# Shaping an antibody Fv against a bacterial nucleotidyltransferase

Target, a bacterial nucleotidyltransferase: MDQESVRDIVRRFARALRDRGIEPERMVLYGSQARGDATEASDIDVLVVSPGFAGKSYWERIDVLSEAIYAVYAPLEAVAMTPEEWRTNDSLLGDCIREGETVLEV

Starting Fv, heavy (H:) and light (L:) chains each numbered sequentially: VH: EVQLVESGAEVKKPGASVKVSCKASGYNFTVSGITWVRQAPGQGLEWMGWIKSGFGDTNYAQRLQGRVTMTTDTSTSTAYMELRSLRSDDTAVYYCARAKGLSLSGRGTWFDPWGQGTLVTVSS VL: DIQMTQSPSSLSASVGDRVTITCRASQSISNYLNWYQQKPGKAPKLLISAAKYLRSGVPSRFSGSGSGTDFTLTISSLQPDDFATYYCQQSFSAPWTFGQGTKLEIK

The predicted pose of the binder on its target:
């Protein structure tokens, strides 16, 4: 999948999130797509940073992400963070995402 | 409240077909999937296949290819599973469940909630 | 197909006991494992997803752990409501296979 197609999918995903009350503040592409070693079978790994996730449990966040993924109907896999979580994240996953490409920022 | 309500029990003869319905309520039917899982008496759970409710795409377990059809009617938020050429070893409780997850490929999918189950008995 | 093997197949325990059920995958499935509880005559109920995340409303005495091929469901202090059959299910690749189940009975 080329970079233009990936960016189109990310834009549609952002719109699907907005339709569900989640305003993305930042979206970061990571994993094989960000490293440039993606295959045609690779998922699009994306982090969504939004203040709209504040006060939502793990399950509430993944329910919203799941609905947006199904609405876009594209090979997305997504992770949610608040801006505070993004700034303070020191996990191994956070390290991988910090090496990613920011593709939306407001 | 999210609910899945299935159609009533069925008794069929070998060679017949059965169509089980699963009516969903309490959520947006079109942004999730419906999976079907069966359980023969005293046995474990066997995944049969699933349908992405809004787009109609299906994936079936290989052993059921050619005998099973899964469909949806988005206007009534209802999923259907039809199993043809029934055999006695198709006797089972047939469950529908809402499928959600962080990937359309089904990786990381979970099944919640489940319908109450539909007993299909196939006997000569 | 990814085969899921649960151990033990059945288990007798008393209220208050700590119970451990294991699930082994025939290949690595990362953390893509779900646990379900099923009582006689009832549909399965999701307890845990992604190996360790408890579904809302599931008591905190339930916990899950593991990654790769070996996974564990633990009930820290068994209650009367916990006597049921437990299934693991991999969500790594189709077909979405289940373990054969572990029946937990009152001693």
């Amino acid at each position: 999948m080329d970079q233009e197609s990936v960016r189109d999918i990310v834009r549609r995903f952002a719109r699907a999130l907005r339709d569900r009350g989640i305003e993305p503040e930042r979206m970061v592409l990571y994993g094989s797509q960000a490293r440039g070693d993606a295959t045609e079978a690779s998922d699009i790994d994306v982090l969504v940073v939004s203040p709209g996730f504040a006060g939502k449990s793990y399950w509430e966040r993944i329910d919203v992400l799941s609905e947006a993924i199904y609405a876009v109907y594209a090979p997305l896999e997504a992770v949610a963070m608040t801006p505070e979580e993004w700034r303070t994240n020191d996990s191994l996953l956070g390290d991988c995402i910090r090496e990613g490409e920011t593709v939306l920022e407001v | 409240e999210v609910q899945l309500v299935e159609s009533g029990a069925e008794v069929k003869k070998p060679g017949a077909s059965v169509k089980v319905s699963c009516k969903a309520s309490g959520y947006n039917f079109t942004v999730s999937g419906i999976t079907w899982v069966r359980q023969a008496p005293g046995q474990g759970l066997e995944w049969m296949g699933w349908i992405k409710s809004g787009f109609g795409d299906t994936n079936y377990a290989q052993r059921l290819q050619g005998r099973v059809t899964m469909t949806t009617d988005t206007s009534t938020s209802t999923a259907y599973m039809e199993l043809r050429s029934l055999r006695s070893d198709d006797t089972a409780v047939y469950y529908c469940a809402r499928a959600k997850g962080l990937s359309l490929s089904g990786r990381g999918t979970w099944f919640d909630p489940w319908g109450q189950g539909t007993l299909v008995t196939v006997s000569s | 197909d990814i085969q899921m093997t649960q151990s033990p197949s059945s288990l007798s325990a008393s209220v208050g006991d700590r119970v451990t059920i294991t699930c082994r995958a025939s290949q690595s499935i990362s953390n893509y494992l779900n646990w379900y509880q099923q009582k006689p005559g009832k549909a399965p109920k999701l307890l845990i997803s992604a190996a360790k995340y408890l579904r809302s409303g599931v008591p905190s005495r339930f916990s899950g752990s593991g990654s790769g091929t070996d996974f564990t469901l633990t009930i820290s202090s068994l209650q009367p409501d916990d006597f049921a059959t437990y299934y693991c299910q991999q969500s790594f690749s189709a077909p979405w296979t289940f373990g054969q189940g572990t029946k937990l009975e009152i001693k």

Nothing here was measured; every structure and outcome is a computed prediction.

## H:S103→V + L:R55→I

How does binding shift, if at all, with H:S103→V + L:R55→I? It is predicted to fall, so the starting design remains the running best. In CDR-H3, H:S103 grazes the target's D43, I69 and L76, whereas valine finds no steady partner. In CDR-L2, isoleucine loses the long arginine's contact with target W59. Either substitution could be responsible.

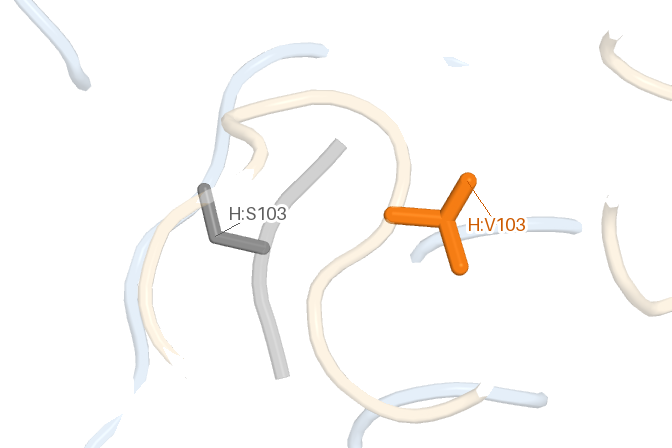
H:S103→V, with the old side chain gray and the new orange; target residues, blue in the close-ups, are too distant to appear here. Each close-up shows one of several predicted models, with close polar atoms joined by dashes; the text follows the consensus of the predictions, so the two can differ.

## H:V31→Y

Is there any benefit from H:V31→Y? Neither benefit nor harm is predicted, and valine stays. At this CDR-H1 position, both side chains rest against the target's E67 and A71, so the larger ring adds bulk without a new partner.

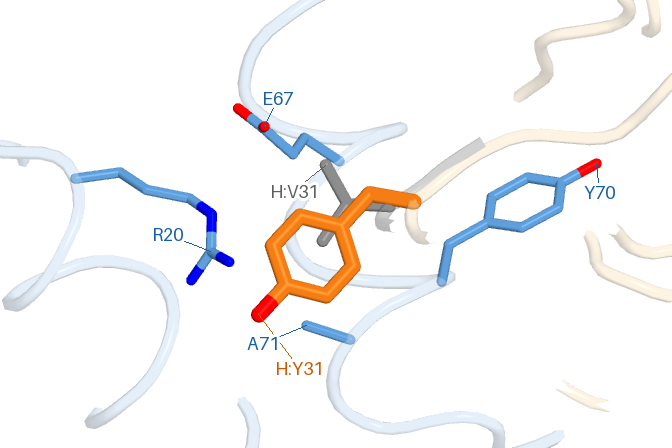
H:V31→Y beside target E67, Y70 and A71.

## H:V31→M + L:S56→Y

Does H:V31→M + L:S56→Y loosen the binder's hold? No, the predicted hold becomes firmer, and this pair enters the running best. Flexible methionine keeps valine's contacts and also reaches target Y70. In CDR-L2, where serine only brushes target W59, tyrosine lies against it and hydrogen-bonds to target S57. The round cannot divide the credit.

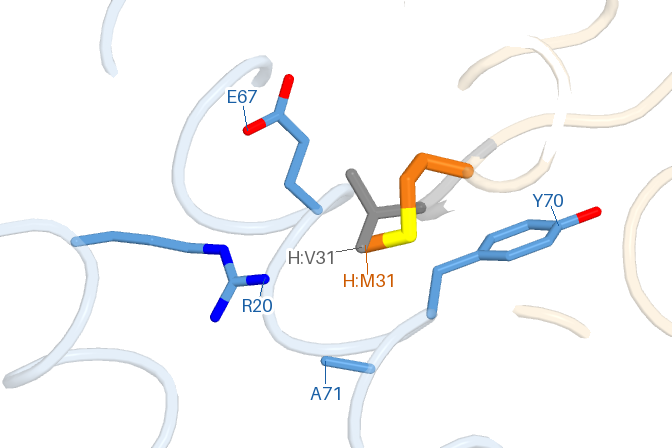
H:V31→M beside target E67, Y70 and A71.

## L:Y56→D

Does L:Y56→D make the binder bind better? No, predicted binding stays about the same, and tyrosine is kept. Aspartate gives up the S57 hydrogen bond and most of the W59 contact. That this costs so little hints that methionine mattered more in the previous round.

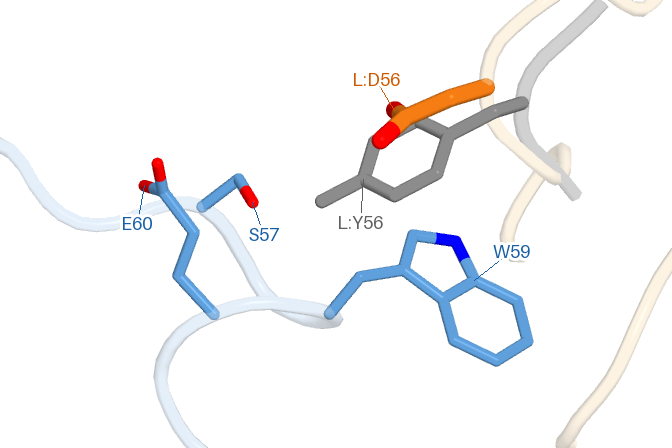
L:Y56→D near target S57, W59 and E60.

## H:S32→R + L:S49→A

Which way does H:S32→R + L:S49→A move binding? Neither way, in the prediction, so both serines stay. In CDR-H1, arginine preserves serine's backbone hydrogen bond to target Y70 and adds a salt bridge to E67. Alanine, in the light framework, sits against W59 as serine does. A new salt bridge need not bring a net gain.

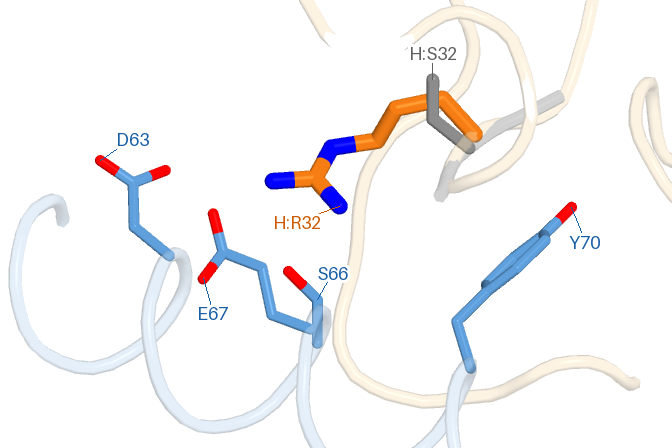
H:S32→R near target D63, E67 and Y70.

## L:S49→M

Does any benefit come from L:S49→M? None; it is a predicted liability and is dropped. Methionine touches target Y58 as well as W59, but across the interface H:M31 loses E67 and Y70. Since serine and alanine both fit, the longer side chain may be nudging the binder out of position.

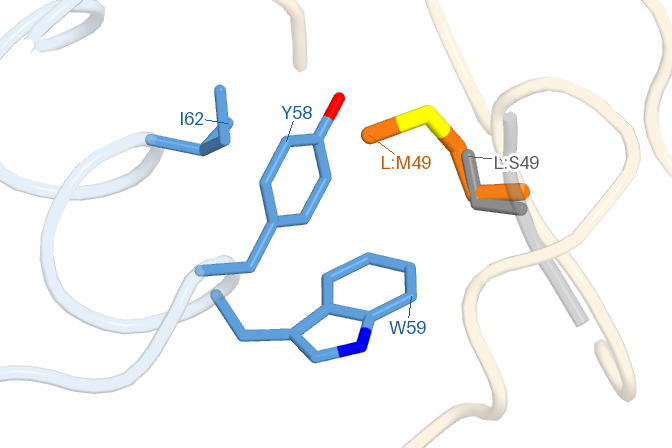
L:S49→M beside target Y58, W59 and I62.

## H:S53→T

Is the hold reduced by H:S53→T? No, the modelled hold is essentially unaffected, and serine stays. This CDR-H2 residue goes from skimming target Y70 to forming a backbone hydrogen bond with it, while L:Y56 loses its bond to S57. The added methyl seems to matter little.

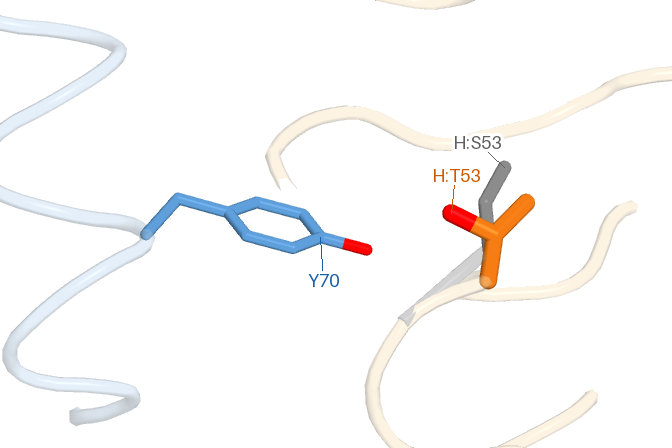
H:S53→T beside target Y70.

## H:F55→E + L:S49→D

Does H:F55→E + L:S49→D improve binding? No, predicted binding is far worse, and the pair is discarded. H:F55 in CDR-H2 lies against target Y70 and Y73, and L:S49 against W59. With the acids in place, the complex cannot be modelled reliably, so new contacts are unknown. Burying charge against aromatic surfaces is a plausible cost at either site.

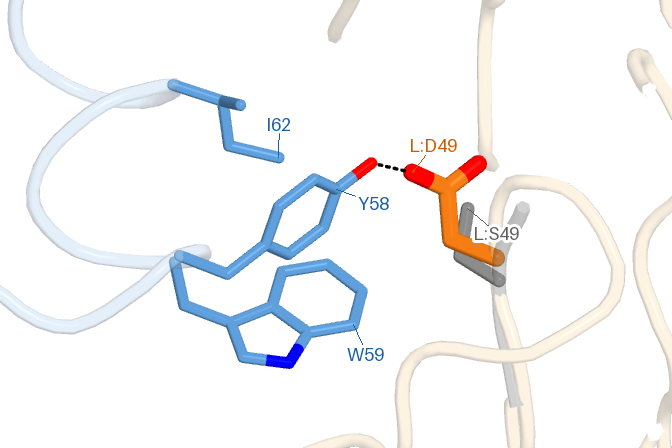
L:S49→D with target Y58, W59 and I62.

## H:F55→Y

What shift comes with H:F55→Y? Predicted binding shifts upward, and tyrosine joins the running best. The ring still nestles against Y70 and Y73, and the residue now hydrogen-bonds to the target backbone at Y70 and A71. The added hydroxyl probably supplies a polar anchor without sacrificing aromatic fit.

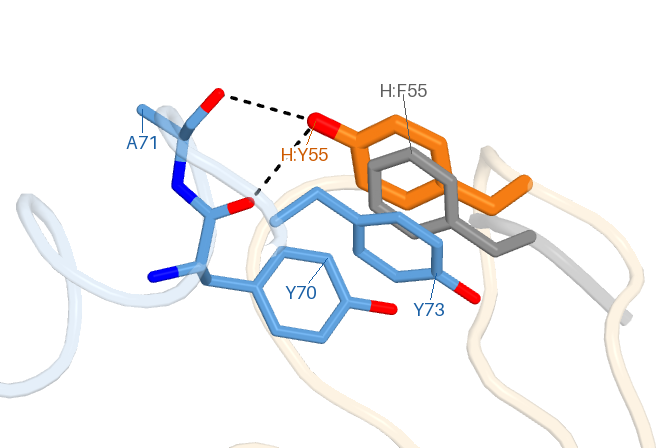
H:F55→Y with target Y70, A71 and Y73.

## L:Y53→F + L:Y56→T

Is anything gained from L:Y53→F + L:Y56→T? No gain or harm is predicted, so neither is kept. Phenylalanine maintains this CDR-L2 position's contact with target Y58, suggesting that the ring is enough. Threonine largely lets go of W59, again suggesting that L:Y56 is dispensable.

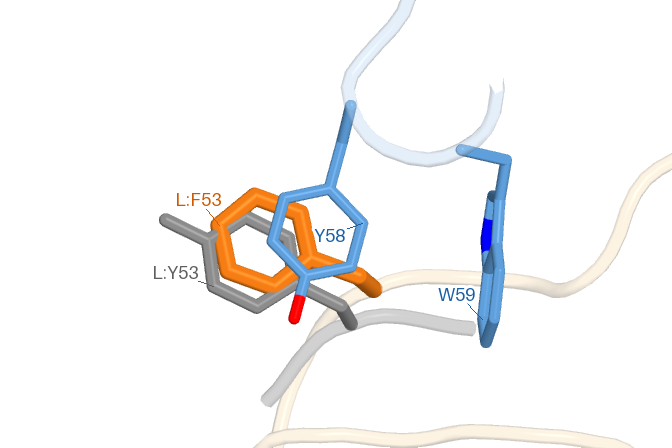
L:Y53→F beside target Y58 and W59.

## H:G101→I

Does H:G101→I weaken the grip? No, the predicted grip tightens, and the substitution is carried forward. This CDR-H3 position retains its backbone hydrogen bond to target S66 and gains a hydrophobic side chain against Y70. Filling that space apparently outweighs losses nearby, including the salt bridge from H:K100 to target D63.

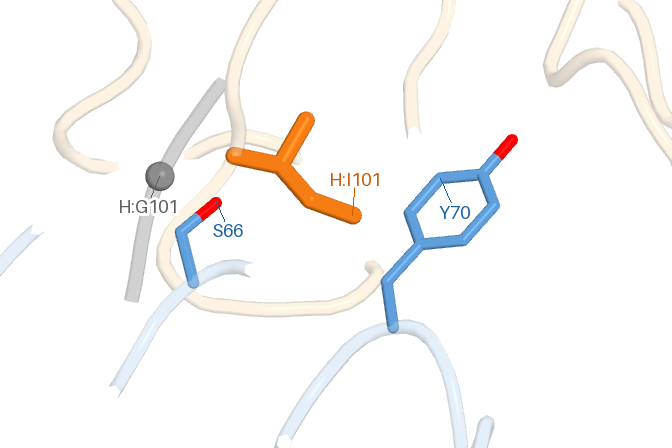
H:G101→I with target S66 and Y70.

## H:Y55→W

Does the binder do better with H:Y55→W? No, it is predicted to bind far worse, so tyrosine stays. Tryptophan still touches Y70 and Y73 and bonds to the Y70 backbone, but loses the bond to A71. Phenylalanine lacks that bond too, so the bulkier ring may also fit poorly.

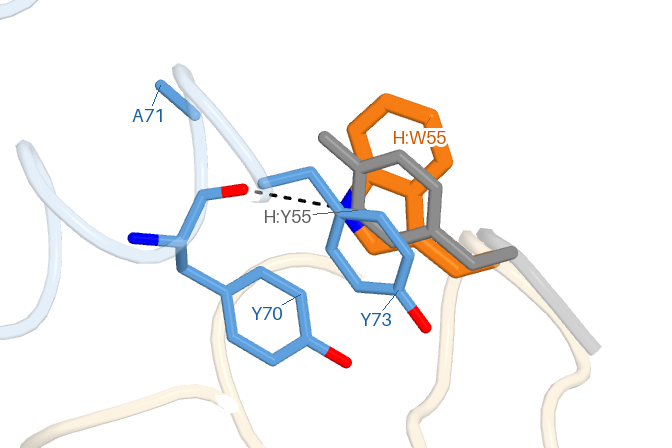
H:Y55→W with target Y70, A71 and Y73.

## H:K100→Q

How does binding respond to H:K100→Q? It shifts sharply downward in the prediction, and lysine is retained. In the running best, this CDR-H3 lysine only skirts target D63, S66 and E67, whereas glutamine hydrogen-bonds to D63 and presses on S66. Those contacts do not explain the drop. Positive charge may matter near the two acids even without a steady salt bridge.

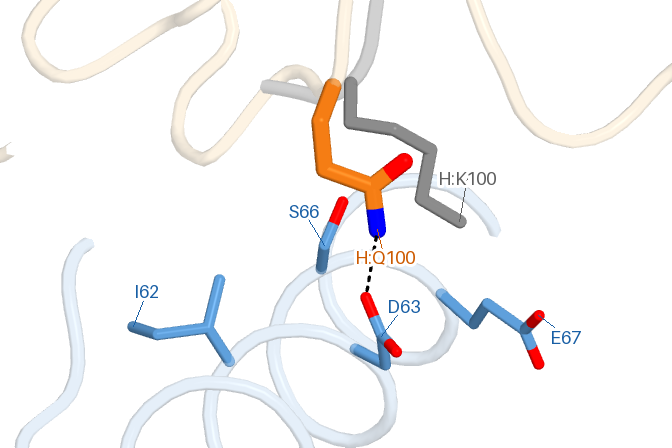
H:K100→Q near target D63, S66 and E67.

## H:L102→F

Is there a benefit in H:L102→F? No, it carries a predicted cost and is set aside. Leucine in CDR-H3 fits against target I62 and S66. Phenylalanine keeps I62 but trades S66 for I69, and neighbouring H:S103 loses touch with target E77. A rigid ring may suit this helical surface less well.

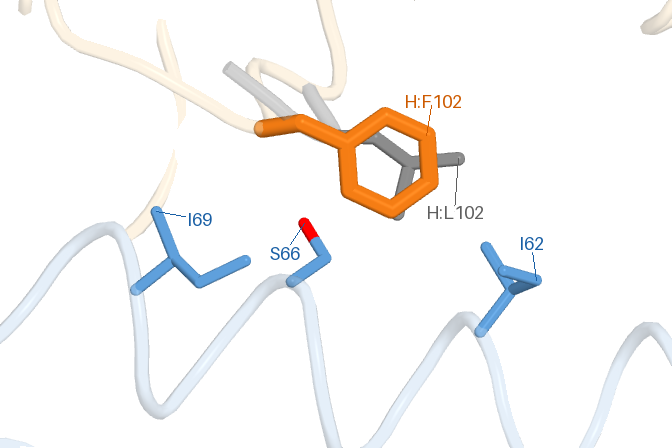
H:L102→F with target I62, S66 and I69.

## H:S53→A

Does the hold suffer with H:S53→A? No, the computed hold is about the same, and serine remains. Both residues bond to Y70 through their backbone, which probably explains why serine, threonine and alanine fare alike.

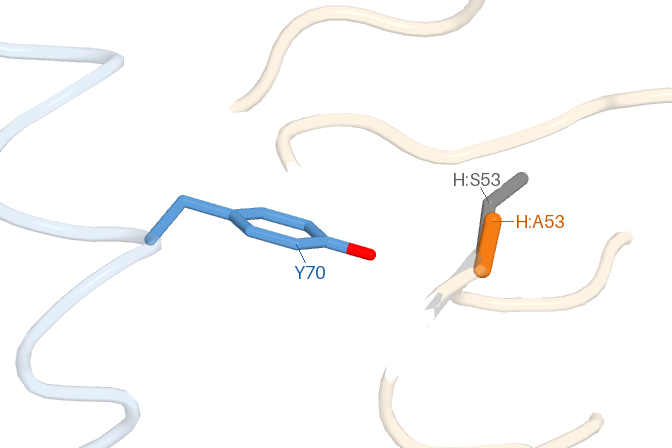
H:S53→A beside target Y70.

## H:Y55→R

Does H:Y55→R raise binding? No, predicted binding falls, and tyrosine is kept. Arginine reproduces the contacts with Y70 and Y73 and the bonds to the Y70 and A71 backbone, so the partners alone cannot explain the loss. A flexible, charged side chain may pay more to settle here than a neutral ring.

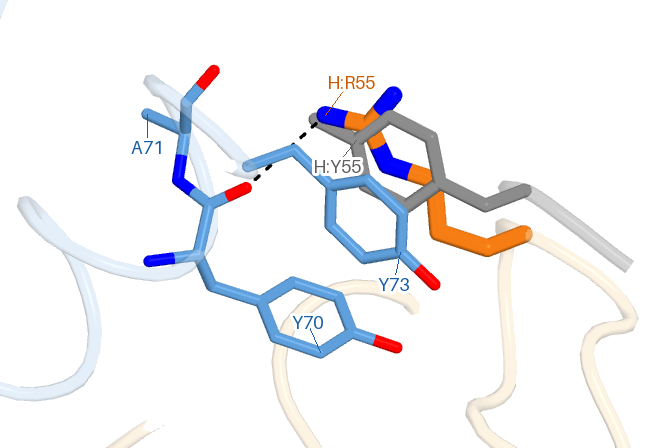
H:Y55→R with target Y70, A71 and Y73.

## H:L104→I

Does binding shift with H:L104→I? No real shift is predicted, and leucine stays. Both isomers lie against the target loop at Y73, A74 and P75, so this CDR-H3 position seems indifferent to where the side chain branches.

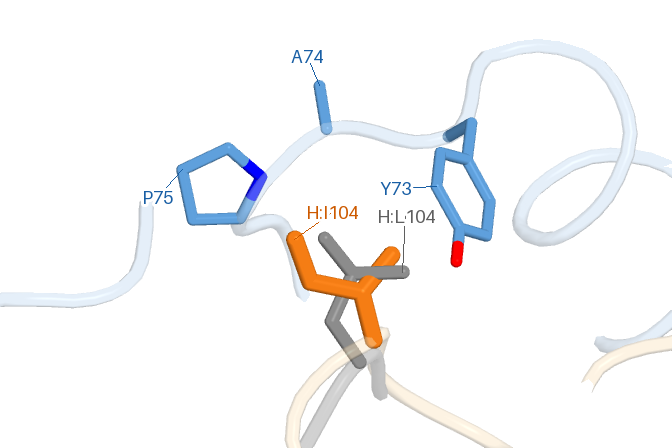
H:L104→I against target Y73, A74 and P75.

## What the predictions favor

The best design carries H:V31→M + H:F55→Y + H:G101→I + L:S56→Y. It is predicted to bind far better than the start, with a confidently modelled interface.

Final Fv: VH: EVQLVESGAEVKKPGASVKVSCKASGYNFTMSGITWVRQAPGQGLEWMGWIKSGYGDTNYAQRLQGRVTMTTDTSTSTAYMELRSLRSDDTAVYYCARAKILSLSGRGTWFDPWGQGTLVTVSS VL: DIQMTQSPSSLSASVGDRVTITCRASQSISNYLNWYQQKPGKAPKLLISAAKYLRYGVPSRFSGSGSGTDFTLTISSLQPDDFATYYCQQSFSAPWTFGQGTKLEIK

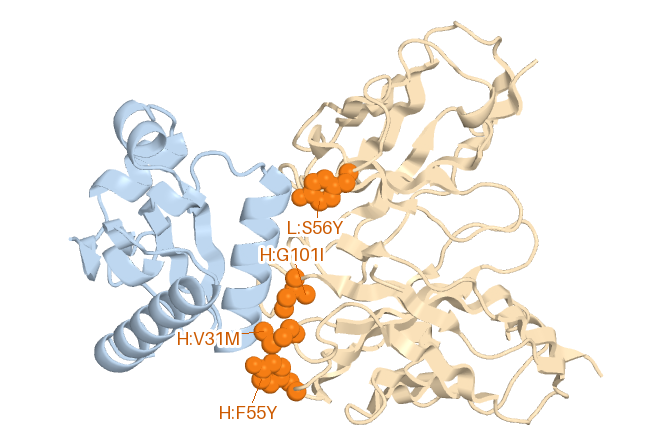
The final complex, with the target pale blue, the binder pale orange and the changed side chains as orange spheres.

Around target Y70, A71 and Y73, the predictions favor close hydrophobic packing with backbone hydrogen bonds: tyrosine at H:55, isoleucine at H:101 and, less certainly, methionine at H:31. H:K52 and H:D57 also contact this patch. Along the helix and following loop, they favor positive charge at H:100 near D63 and E67, leucine at H:102, and leucine or isoleucine at H:104.

Target W59 is the other hub, enclosed by H:W110 and CDR-L2, including L:R55, and it appears to want a small, neutral side chain at L:49. L:56 tolerates varied residues, and H:53 accepts several small ones.

The predictions argue against extra bulk at L:49 or H:102, tryptophan or arginine at H:55, paired acids at H:55 and L:49, and neutralizing H:K100.